User: The target is a bacterial carboxymuconolactone decarboxylase-like domain-containing protein.

Target sequence: MRRIPTHTVDDAPVASRPLLQKIAQSSPTGRPLNLHAQMAHSPAVLAAYASLRAVTAEHGTFDPKVSWALNLATAVIVGSDYMIGIASRFAHMNGWTEAEIAALRAGTTTGDAKIDALTCVVREAAANSGNVTDAAWKAAQQAGWSDEHLTEAFAFLGLTMFTGYFLNYAQTDTDV

Starting minibinder: SEAEQLRTYARALRAAGDPDDVDAQYRAYDTLRAQAGGPVPERMQLRIARLELDPEARREALRELDQ

All structures and binding outcomes here are computed, and none has been checked by experiment.

If you tried R11E+A49L in the binder, what outcome for binding would you anticipate?

Advisor: A predicted improvement. On binder helix 3, A49 only grazes the target's F90, M93 and V176, whereas L49 rests against P28 and F90. Position 11 has no lasting contact before or after. The pose shifts: binder Q45 gains a hydrogen bond to the target's M93 backbone, while binder V22 and Q25 lose target R89, and binder Y26 loses target E98. Leucine probably fills hydrophobic space that alanine leaves open, though neither change is tested alone. This mutant becomes the template.

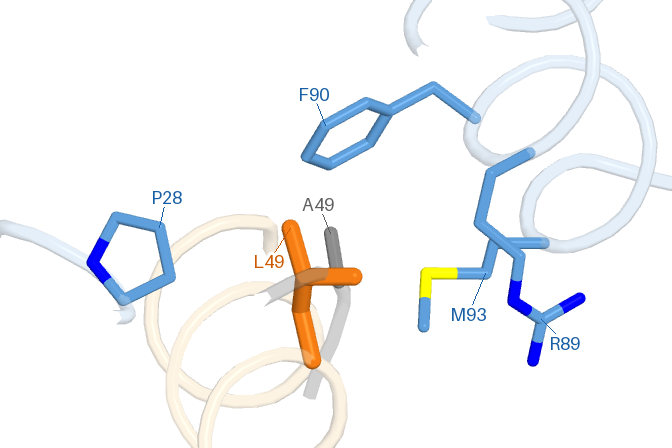
A49L beside target P28, R89, F90 and M93, with the old side chain gray, the new one orange and target residues blue. These views use one predicted model apiece and draw its polar contacts as dashes; a bond that most other predictions lack is treated as absent in the text.

User: Characterise the binding outcome of L46V.

Advisor: Predicted binding is essentially unchanged. L46, on helix 3, lies against the target's F90, and valine touches both F90 and P28. Either hydrophobic side chain seems to suit this patch. The template keeps leucine.

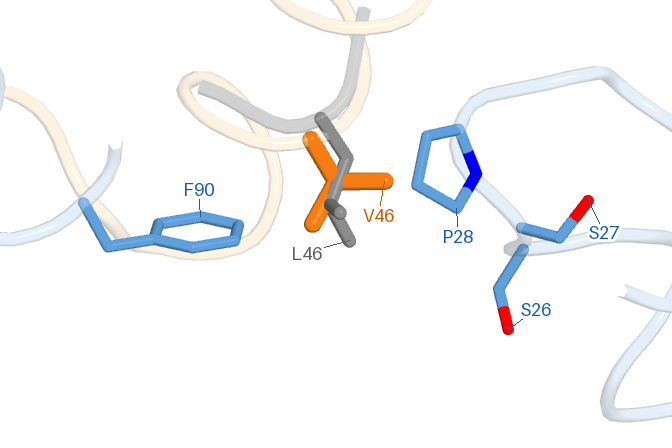
L46V with target S26, S27, P28 and F90.

User: How would Y26N+Q45F+R50L change the binder's engagement with the target?

Advisor: It is predicted to weaken engagement greatly. In the template, Y26 on helix 2 leans on target R89 and H92, Q45 hydrogen-bonds to target N94 and the M93 backbone, and R50 meets target P28. The mutant cannot be placed reliably, so its contacts are unknown. Phenylalanine cannot make glutamine's side-chain hydrogen bonds and asparagine lacks tyrosine's broad ring, so either loss could matter. The changes are dropped.

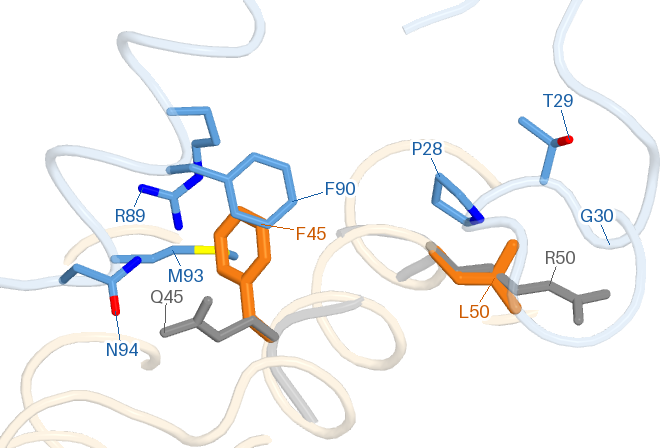
Q45F and R50L laid onto the template's pose, with target P28, F90, M93 and N94.

User: Would the binder bind better or worse after Y26G+D30P+L53A?

Advisor: Far worse, according to the prediction. G26 merely brushes target H92, where tyrosine covers both R89 and H92. P30 loses the hydrogen bond from D30 to that histidine, and A53 gives up leucine's contact with target V176. The binder shifts, gaining some packing along helix 3, but its Y29 and Q45 lose their bonds to the target's M93 backbone. Glycine and proline may also destabilise helix 2. The template stands.

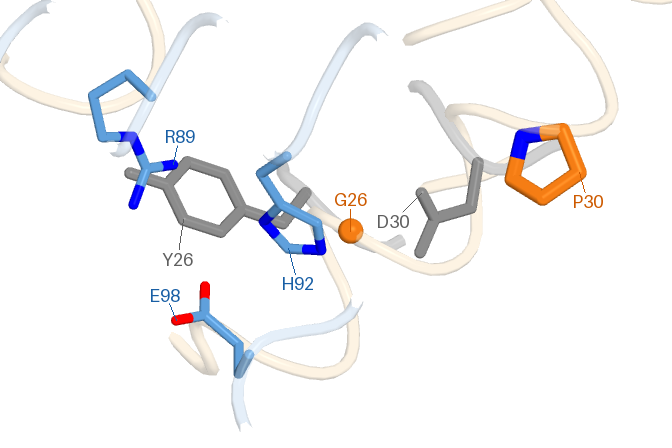
Y26G and D30P with target R89, H92 and E98.

User: Is the D30E+E42K+R50L mutant worse at binding than the template?

Advisor: Yes, it is expected to be much worse, and no dependable pose emerges. The template's D30 bonds to target H92, its E42 forms a salt bridge with target R53, and its R50 touches target P28. Lysine at 42 would put a positive charge near that target arginine, a plausible cost that cannot be separated from the other changes. None is kept.

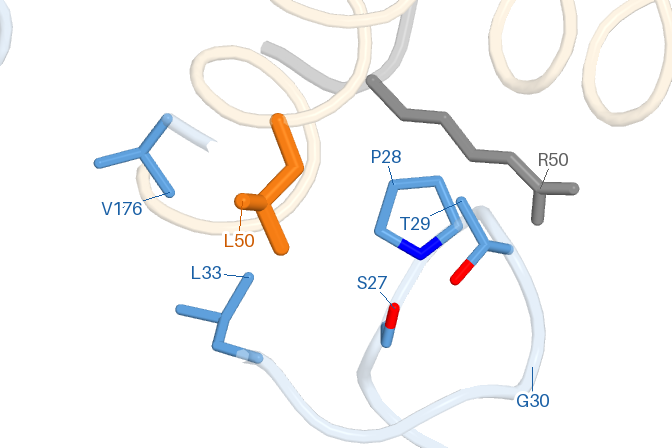
R50L with target S27, P28, T29 and V176.

User: What would you anticipate for binding with D30H+E52D+L53H?

Advisor: A steep predicted decline. The original residues supply a hydrogen bond to target H92, a salt bridge to R89 and a nonpolar contact with V176, respectively. The mutant's placement is too uncertain to show what replaces them. Aspartate keeps the charge but may lack glutamate's reach, and histidine is a more polar neighbour for valine than leucine is. The template is retained.

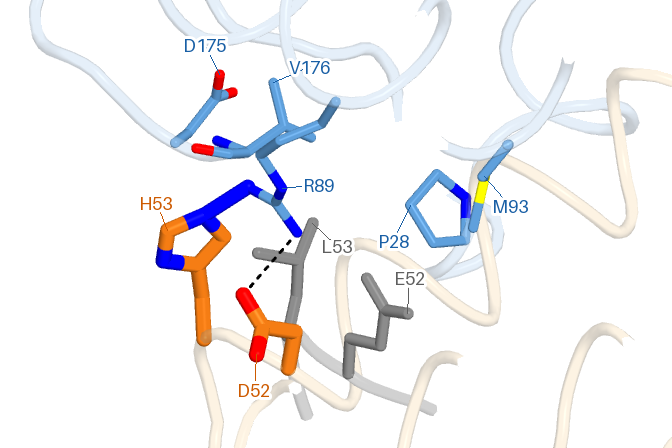
L53H and E52D with target P28, R89, M93 and V176.

User: Characterise the effect of Q45S+R50H+E52Y on binding.

Advisor: Binding is predicted to be severely impaired, with no trustworthy pose. These changes all fall on helix 3. Serine may be too short to reproduce the bonds from Q45 to target M93 and N94, histidine alters the side chain next to target P28, and tyrosine removes the charge that pairs with target R89. Any of these could contribute, and all are discarded.

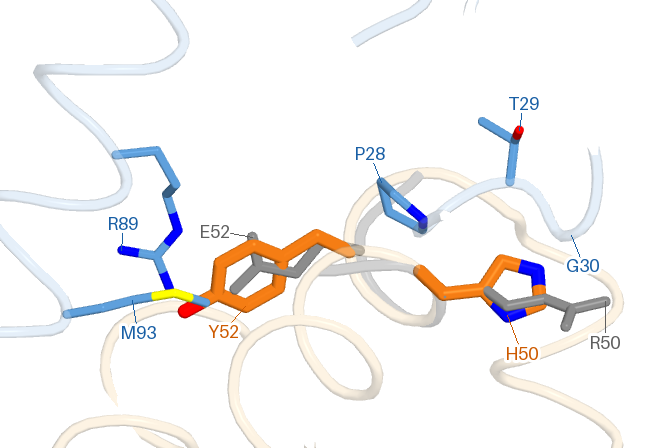
E52Y and R50H laid onto the template's pose, with target P28, R89 and M93.

User: What does L49F+E52V+L53K do to engagement with the target?

Advisor: It sharply weakens modelled engagement. F49 contacts target I86, R89 and F90, but loses leucine's contact with P28. V52 still touches target R89 without the salt bridge, and K53 stays against target V176. Binder R33 gains a hydrogen bond to the target's H92 backbone. Removing an acid and adding a lysine near the target's arginine may be the problem, so this does not rule out an aromatic residue at 49. The template stays as it is.

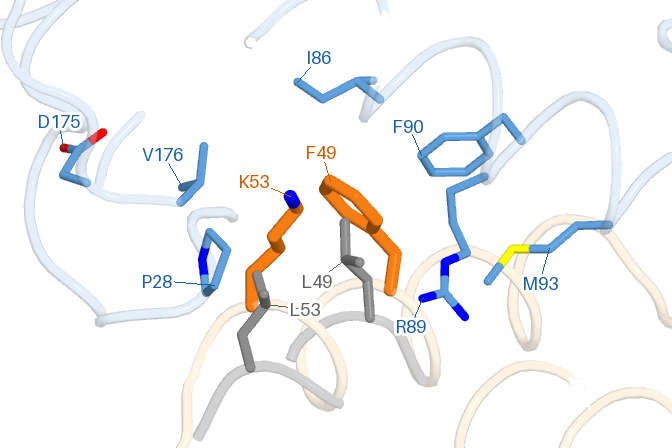
L49F and L53K with target P28, I86, R89, F90 and V176.

User: Would binding be better or worse after R33E?

Advisor: Neither, it is predicted to be similar. R33 on helix 2 only skims target M93, N94 and G95, and glutamate skims just M93. Elsewhere, helix 2 regains contacts with target R89 and E98, while helix 3 loses packing against P28 and a bond to the M93 backbone. These may offset each other, and the tolerated charge reversal suggests that position 33 is peripheral. The template keeps arginine.

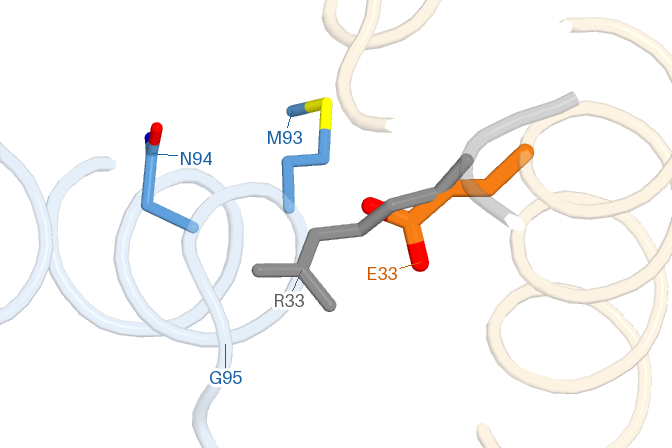
R33E with target M93, N94 and G95.

User: Does Q5R+D30R+V40I bind less well than the template?

Advisor: Yes, far less well in the prediction. Neither Q5 in helix 1 nor V40 in a loop has a stable target contact, whereas D30 hydrogen-bonds to target H92. Replacing that small acid with a long, positive side chain is a reasonable suspect. However, the mutant has no reliable pose, and the other changes could affect the binder's fold. Nothing carries forward.

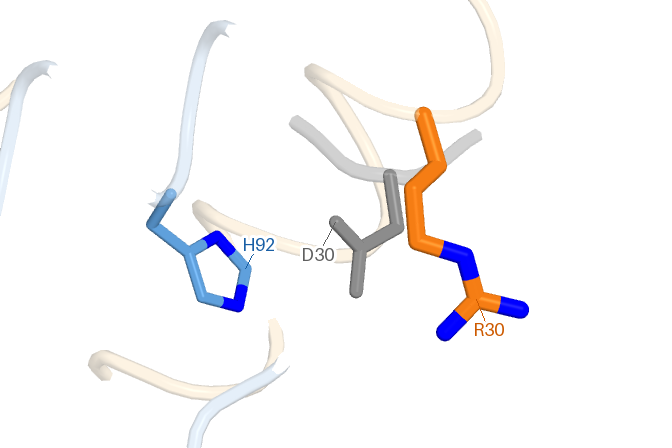
D30R with target H92.

User: If you tried L46V+L49W+E64A, what would you expect?

Advisor: An improvement in predicted binding. W49 keeps leucine's contacts with target P28 and F90 and extends to I86 and V176. V46 adds target P28 to its F90 contact, while position 64 on helix 4 makes no persistent contact either way. Since L46V alone is about neutral, tryptophan spanning the hydrophobic patch is the likeliest explanation, although its effect is not isolated. This mutant is the new template.

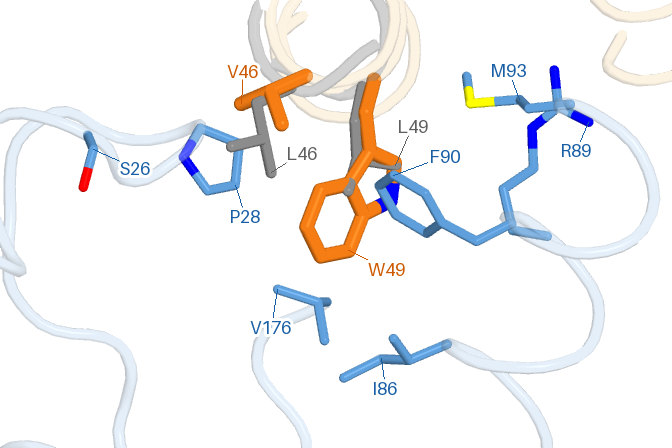
L49W and L46V with target P28, I86, F90 and V176.

User: How would you characterise binding after Q45I?

Advisor: It is predicted to be impaired. Glutamine sits against target M93 and hydrogen-bonds to N94. Isoleucine contacts F90 and M93 but cannot make that bond, and binder V46 also loses touch with target F90. This single change suggests that nonpolar packing does not make up for glutamine's amide here. Q45 stays.

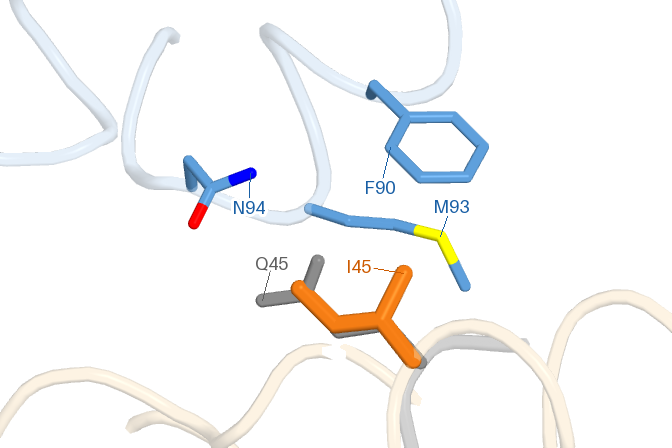
Q45I with target F90, M93 and N94.

User: How would L32Y alter the binder's engagement?

Advisor: It strengthens predicted engagement. Neither leucine nor tyrosine at this helix 2 position touches the target consistently, so the contacts do not explain the gain. An effect on the binder's own packing is possible but speculative. Y32 joins the template.

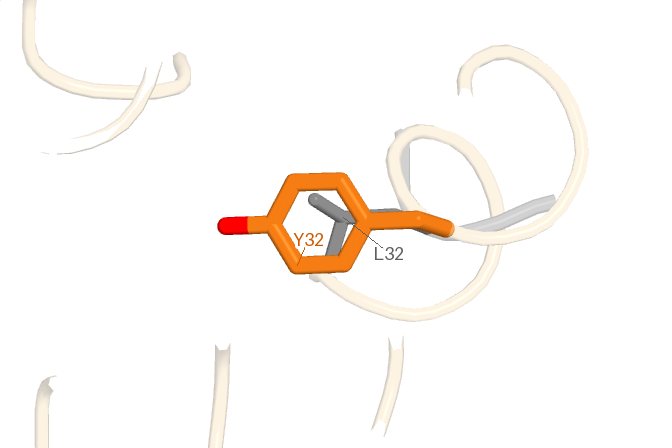
L32Y, with no target residue near enough to be drawn.

User: Would the binder do better or worse with Q45W+W49V+R50M?

Advisor: Much worse, by the prediction. W45 lies against target F90, M93 and N94 without glutamine's hydrogen bonds. V49 touches target F90 and M93, giving up P28, I86 and V176. M50 meets target S27, P28 and L33 but loses arginine's bond to the P28 backbone. The pose shifts, and despite some new contacts, binder E42 loses its salt bridge with target R53. Lost polar bonds and a less well filled hydrophobic patch probably both contribute. The changes are not kept.

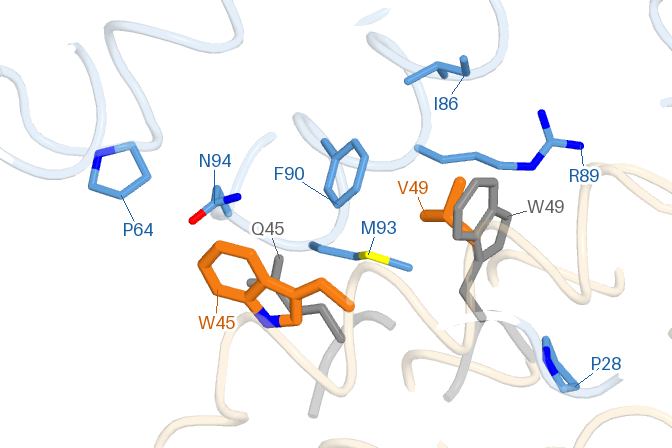
W49V and Q45W with target P28, I86, F90, M93 and N94.

User: Is R33A+E52H worse at binding than the template?

Advisor: Yes, computed binding is far worse. A33 loses arginine's slight contact with target M93, N94 and G95. H52 still touches target R89 and hydrogen-bonds to it, but the salt bridge is gone. Binder Y26 picks up target E98. Given that position 33 tolerates glutamate, the lost charge at 52 is the more likely cause, though alanine is not tested alone. The template is unchanged.

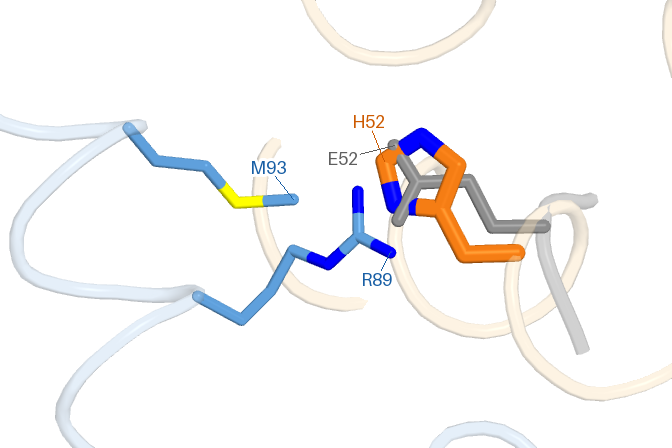
E52H with target R89 and M93.

User: Which design comes out best overall?

Advisor: The one carrying R11E+L32Y+L46V+A49W+E64A relative to the start. It is predicted to bind far better than the starting design, and its interface is modelled with confidence.

Final sequence: SEAEQLRTYAEALRAAGDPDDVDAQYRAYDTYRAQAGGPVPERMQVRIWRLELDPEARREALRALDQ

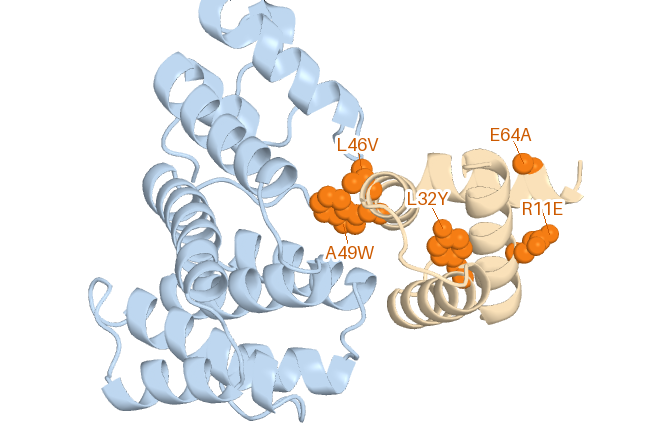
The whole final complex, with the target pale blue, the binder pale orange and side chains that differ from the start as orange spheres.

User: What does this target want from a binder?

Advisor: The predictions favor a hydrophobic face on helix 3, surrounded by specific polar contacts. Tryptophan at binder position 49 spans target P28, I86, F90 and V176, flanked by valine or leucine at 46, isoleucine at 48 and leucine at 53. Glutamine at 45 bonds to target N94 and the M93 backbone, and arginine at 50 bonds to the target's P28 backbone. Glutamates at 42 and 52 pair with target R53 and R89.

On helix 2, the favored design sets Y26 against target R89 and H92, Y29 against target M93, and D30 in a hydrogen bond with target H92. Tyrosine at 32 helps without a steady contact.

The predictions disfavor trading the binder's Q45 for a nonpolar side chain. They also argue against removing the acids at 30, 42 and 52, shrinking 26 or 49, and putting glycine or proline in helix 2, though those warnings rest on mutants with several changes at once.